# Fitting a minibinder to the helices of Prp

How does a small protein cover a surface that is partly greasy and partly charged? Burying leucines and isoleucines is favorable, but polar groups give up water on binding and need something in return. That is the problem posed by our site on Prp, the ribosomal-processing cysteine protease of Clostridium symbiosum. All structures and binding effects here are computed, not measured.

Here is the target: MTKVIIKTDPGRYDITITGHAEKINEEEGNILCAAVSTLAQTLLQMVREMEDENRLKHSEKLSDGRVRVICTYQPQDRYIEGIFRTIEIGFLLLQNGYKKNISVVGENKIGC

And here is the starting binder, 68 residues long: QLSPKEERLRALVEQAALNLLTLARRRKGGEAKIDRKLFREFVKEASKVVGPDFEESFEELEEEVFNS

The two are predicted to dock like this:
Amino acid sequence: MTKVIIKTDPGRYDITITGHAEKINEEEGNILCAAVSTLAQTLLQMVREMEDENRLKHSEKLSDGRVRVICTYQPQDRYIEGIFRTIEIGFLLLQNGYKKNISVVGENKIGC
Amino acid sequence: QLSPKEERLRALVEQAALNLLTLARRRKGGEAKIDRKLFREFVKEASKVVGPDFEESFEELEEEVFNS
């Protein structure tokens, strides 16, 4: 099971992605894993580029089967918050379709 | 015109959307595992960040995948 834990406060975004998809056919499981990985890669690319521009500070820890990213940024930065909202919607969409394979825990931002 | 950074982020979001549509195509016998309304919300939110034409670029593909 993939677990996504999201914690947010004004100007702070804390996300942990762990595990892998299980108990679906190999082809569908490979595509689901690709979707999870692409969302994680989008997040990582964004936070690295924004830190290079001094628009946020982040820490990241990458290990086998685990991604942890913690960000601090200006609370009114619509671009940064928009990317975080997009990523969050992507994971919630996967959870809705694959509830036994993906679990998203934390505050829900889709209804903003 | 998008900057190189904006083009890279857009490309990653495009690939994420394509992966979601590939999962939607695996629907047989009626129930898609990917909710069409939530996919539209994903694309709409993404278009606010990566460009307004992003939503338009997926209109035909969404119809092809979800109306089949």

Two binder helices and the loop between them face the target. Each step makes one change to the working design, the best so far, and is compared against it.

## The loop and the start of helix 1

We begin with R27K, which is predicted to improve binding. Neither arginine nor lysine at this loop position holds a steady contact with the target, so the contacts offer no explanation. Lys27 enters the working design.

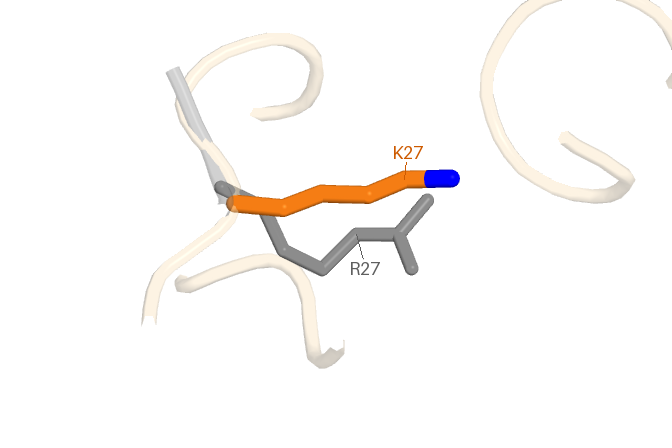
R27K, with no target residue near enough to draw; close-ups show old side chains in gray, new ones in orange and target residues in blue. The close-ups each come from a single predicted structure, whose polar contacts are dashed; a bond that most other predictions lack is treated as absent in the text.

K5E, in helix 1, is expected to hurt badly. The binder's Lys5 rests against the target's Glu49 and forms a salt bridge with its Asp52, whereas glutamate only grazes Gln45 and Glu49. Placing an acid among acids probably turns attraction into repulsion. We keep lysine.

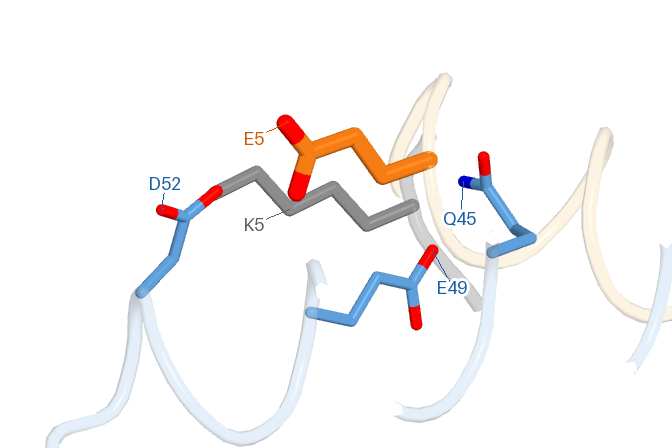
K5E with target residues Gln45, Glu49 and Asp52.

## Along helix 2

F39V is predicted to be very harmful. Both side chains merely brush the target's Leu93, so direct contact explains little. Elsewhere, the binder's Asn19 loses its hydrogen bond to the backbone of target Ala34. Perhaps the phenylalanine supports the binder's own fold; it stays.

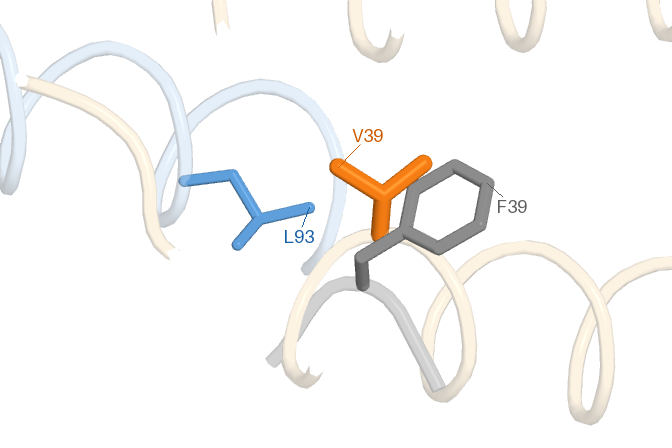
F39V with target residue Leu93.

Next comes E45K, predicted to impair binding severely. The binder's Glu45 lies against the target's Arg85 and Ile89, with a backbone hydrogen bond to Thr86. With lysine, no reliable bound arrangement emerges. A positive charge facing Arg85 is a plausible cause, and we discard the change.

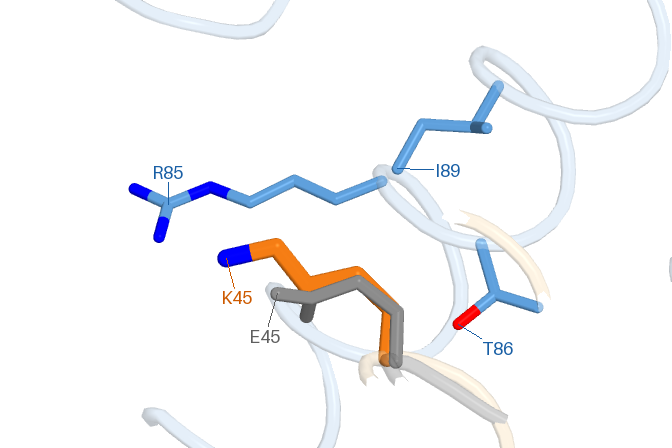
E45K with target residues Arg85, Thr86 and Ile89.

E45D is also expected to hurt a great deal. Aspartate retains the charge and the contact with target Ile89, but loses Arg85 and Thr86. It is one methylene shorter, which suggests that reach matters as well as charge. Glutamate remains.

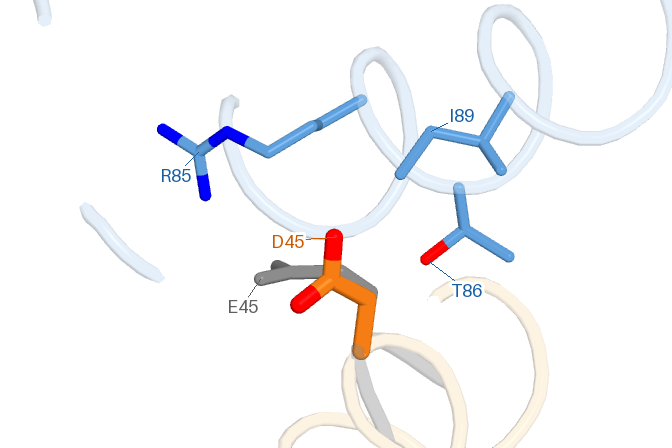
E45D with target residues Arg85, Thr86 and Ile89.

## The middle of helix 1

L12N is predicted to be helpful. The binder's Leu12 sits against the target's Gln41, Thr42 and Gln45, all polar. Asparagine keeps the Thr42 contact and hydrogen-bonds to Gln45, so an amide may suit these neighbors better than a hydrocarbon. Meanwhile, the binder's Lys5 switches its salt bridge from target Asp52 to Glu53. We carry Asn12 forward.

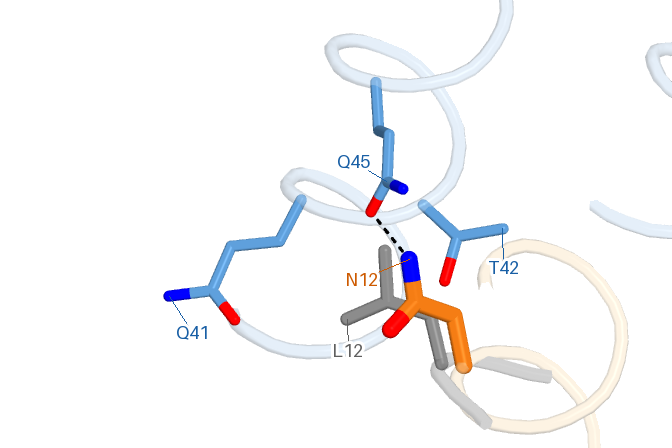
L12N with target residues Gln41, Thr42 and Gln45.

## The loop and the two flanking helices

In the loop, K28R is predicted to be harmless, but no better. The binder's lysine barely reaches the target's Asn25 and Glu28, and arginine finds no lasting partner. There seems little at stake in this swap, and the working design keeps Lys28.

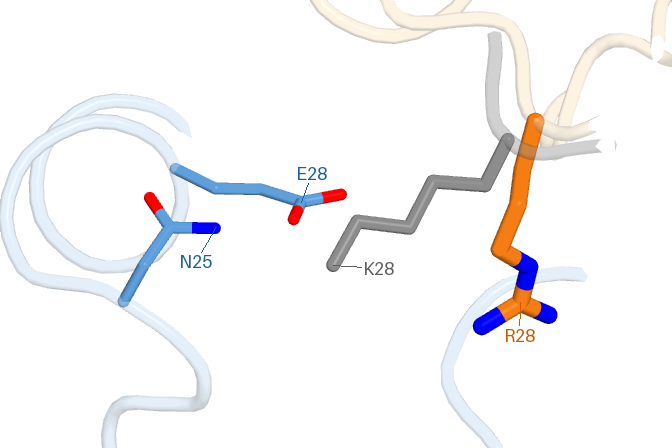
K28R with target residues Asn25 and Glu28.

Further along the loop, K33M is predicted to impair binding sharply. The binder's Lys33 lies across the target's Gly97 and Tyr98; methionine retains only Tyr98. A long, flexible chain is apparently not enough, and the positive charge may matter with target Glu28 nearby. Lysine stays.

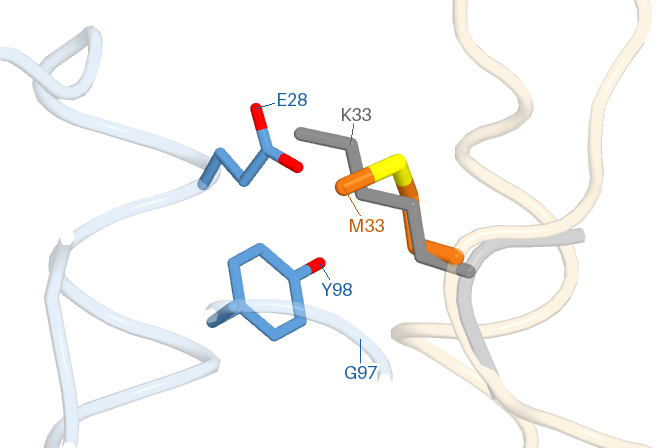
K33M with target residues Glu28, Gly97 and Tyr98.

On helix 1, we try R8V, and it is expected to hurt greatly. The binder's Arg8 forms a salt bridge with the target's Glu49. Short, uncharged valine cannot supply that pairing, which may be why the complex no longer has a dependable model. We drop it.

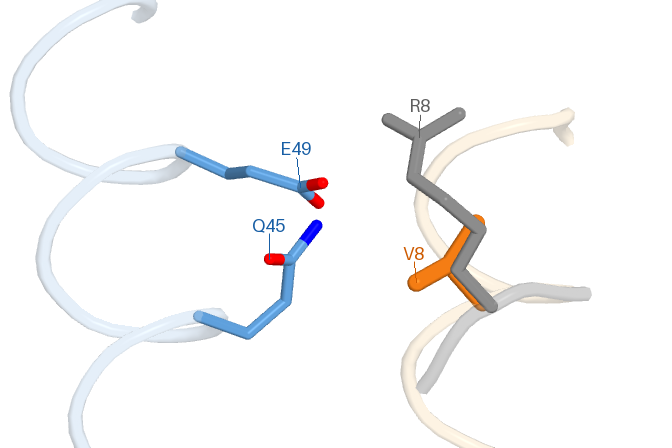
R8V with target residues Gln45 and Glu49.

E41D, on helix 2, is predicted to be highly harmful. The binder's Glu41 presses against the target's Ile89, while aspartate scarcely meets it. Since the charge is unchanged, the likely loss is the extra carbon that helps cover the isoleucine. We retain Glu41.

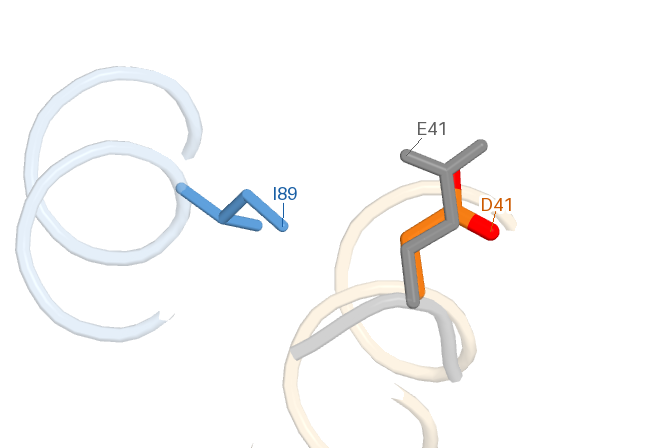
E41D with target residue Ile89.

Back in the loop, K33E is expected to hurt considerably. Glutamate gives up lysine's contact with target Tyr98 and only skims Asn96 and Gly97. New hydrophobic contacts elsewhere do not compensate. Together with the methionine result, this suggests a need for both length and positive charge, so Lys33 remains.

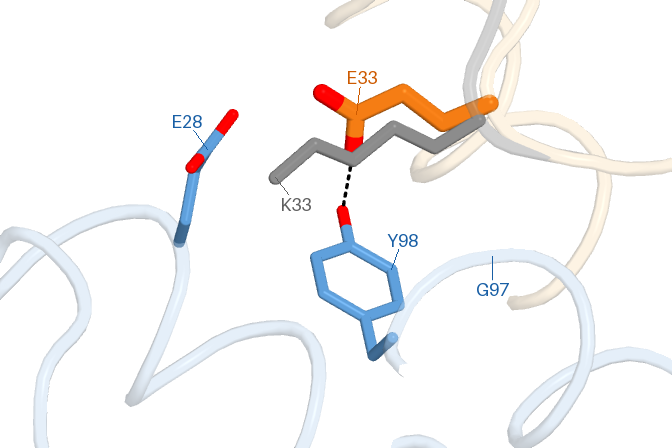
K33E with target residues Glu28, Gly97 and Tyr98.

## The two ends of helix 1

K5E returns, now alongside the binder's Asn12, and is again predicted to impair binding severely. Glutamate still lies against the target's Glu49, but lysine's salt bridge to Glu53 is gone. Proximity seems of little use when the charges match. We set it aside.

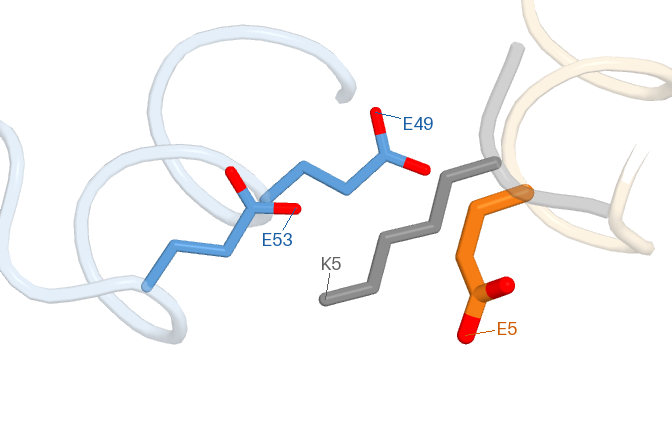
K5E with target residues Glu49 and Glu53.

At the other end, L23W is predicted to be very harmful. The binder's Leu23 nestles among the target's Ile31, Leu32 and Tyr98. With tryptophan, the binder has no convincing placement, probably because the indole is too bulky for this space. Leucine stays.

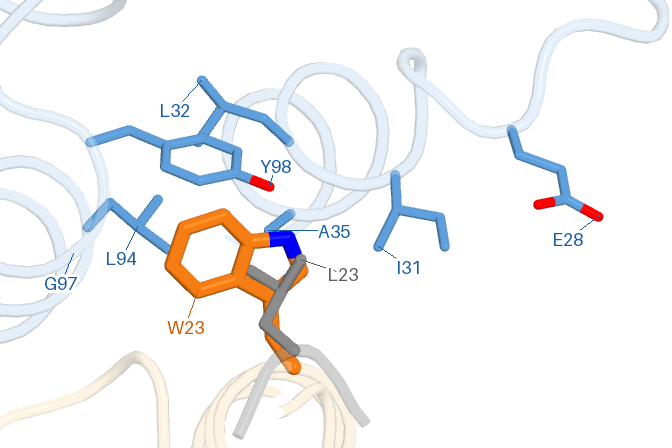
L23W with target residues including Ile31, Leu32 and Tyr98.

K5R is expected to help. Like lysine, arginine touches the target's Glu49 and pairs with Glu53, but it also packs against Met50 and Glu53 and hydrogen-bonds to Tyr79. Its broad guanidinium group offers more partners, which apparently outweighs approaching the target's positive Arg55. Arg5 joins the working design.

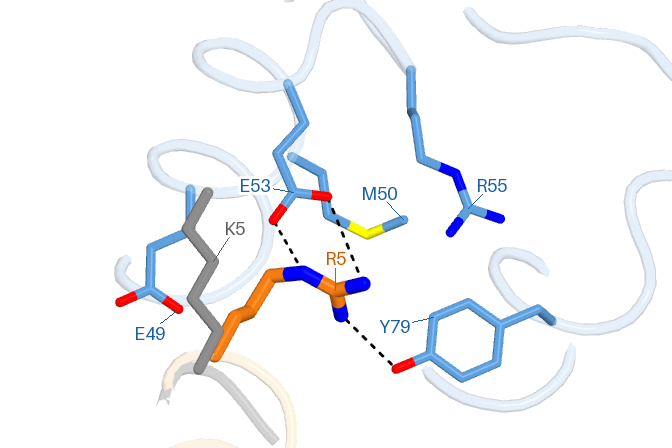
K5R with target residues Glu49, Met50, Glu53, Arg55 and Tyr79.

## Polar positions on both helices

N12L restores the binder's original leucine and is predicted to impair binding greatly. Leucine lies against the target's Gln41, Thr42 and Gln45, but cannot make asparagine's hydrogen bond to Gln45. The comparison in both directions suggests that polar pairing is worth more here than extra packing. We keep Asn12.

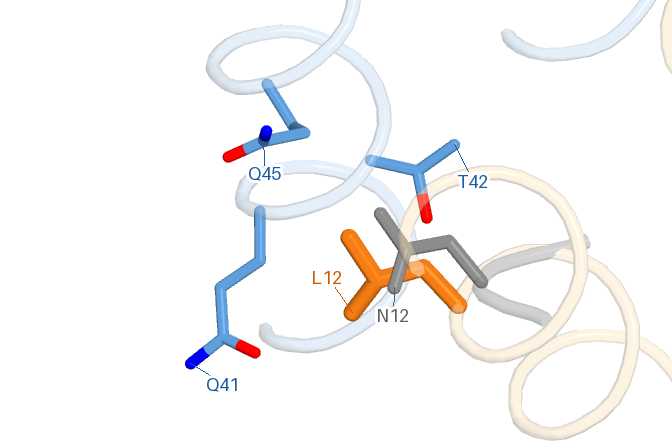
N12L with target residues Gln41, Thr42 and Gln45.

On helix 2, E45H is predicted to be harmful. Histidine preserves glutamate's contacts with the target's Arg85 and Ile89, but lacks its negative charge. Read alongside lysine and aspartate, this suggests that the position needs an acid with enough reach. Glu45 stays.

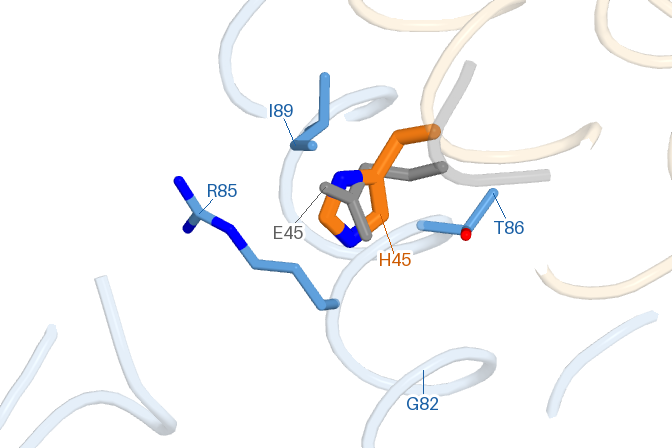
E45H with target residues Gly82, Arg85, Thr86 and Ile89.

R8Q, on helix 1, is expected to hurt substantially. Glutamine retains arginine's contact with target Gln45 but loses the salt bridge to Glu49, and the binder's Arg5 shifts from target Glu53 to Asp52. As with valine, the missing positive charge is the likely cause. We keep Arg8.

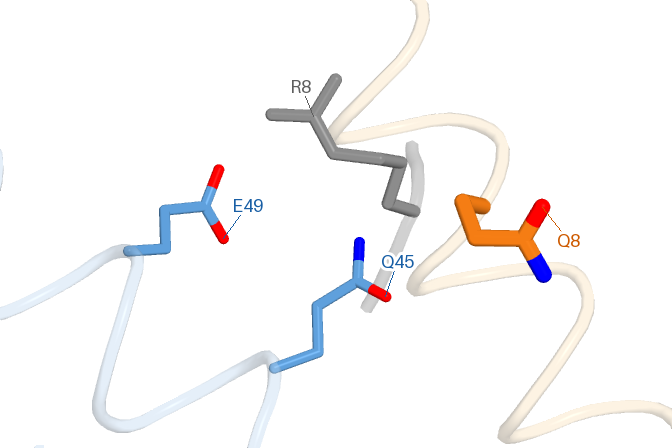
R8Q with target residues Gln45 and Glu49.

## What this surface asks of a binder

The best design carries R27K+L12N+K5R. It is predicted to bind far better than the starting binder, and its interface is modelled with confidence.

Its sequence is: QLSPREERLRANVEQAALNLLTLARRKKGGEAKIDRKLFREFVKEASKVVGPDFEESFEELEEEVFNS

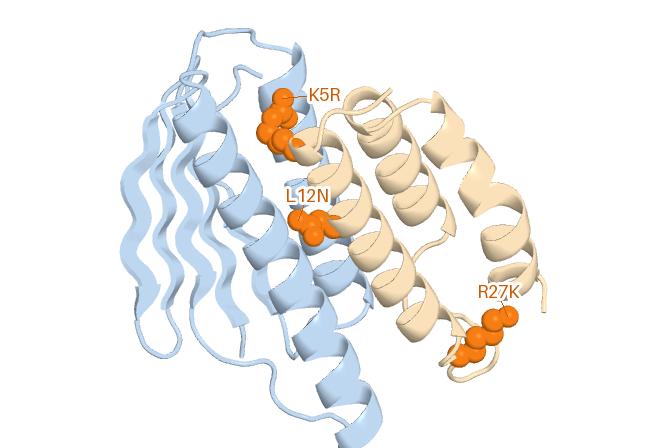
The final complex, with the target in pale blue, the binder in pale orange and side chains that differ from the start as orange spheres.

On helix 1, the predictions favor long, positive side chains facing the target's acids: binder Arg5 at Glu53 and Arg8 at Glu49. Further along, they favor a small amide, Asn12, bonded to target Gln45. The binder's Asn19, never varied, adds hydrogen bonds to target Thr38 and the Ala34 backbone.

The greasy regions take the binder's Leu23, against target Ile31, Leu32 and Tyr98. Its Leu20, Leu38, Phe42 and Val49 cover the target's surface from Tyr79 to Asn96, though no alternatives were tested there. Helix 2 does best with full-length glutamates at 41 and 45, against target Arg85 and Ile89, and the loop with Lys33 against target Tyr98. Binder Lys27 and Phe39 are also preferred, for reasons the contacts leave open.

The predictions argue against an acid at binder position 5, losing the positive charge at 8 or 33, leucine at 12, tryptophan at 23, and shortening either glutamate or giving up the acid at 45. Overall, they favor matching each patch in both charge and reach, with hydrophobic side chains sized to the space available.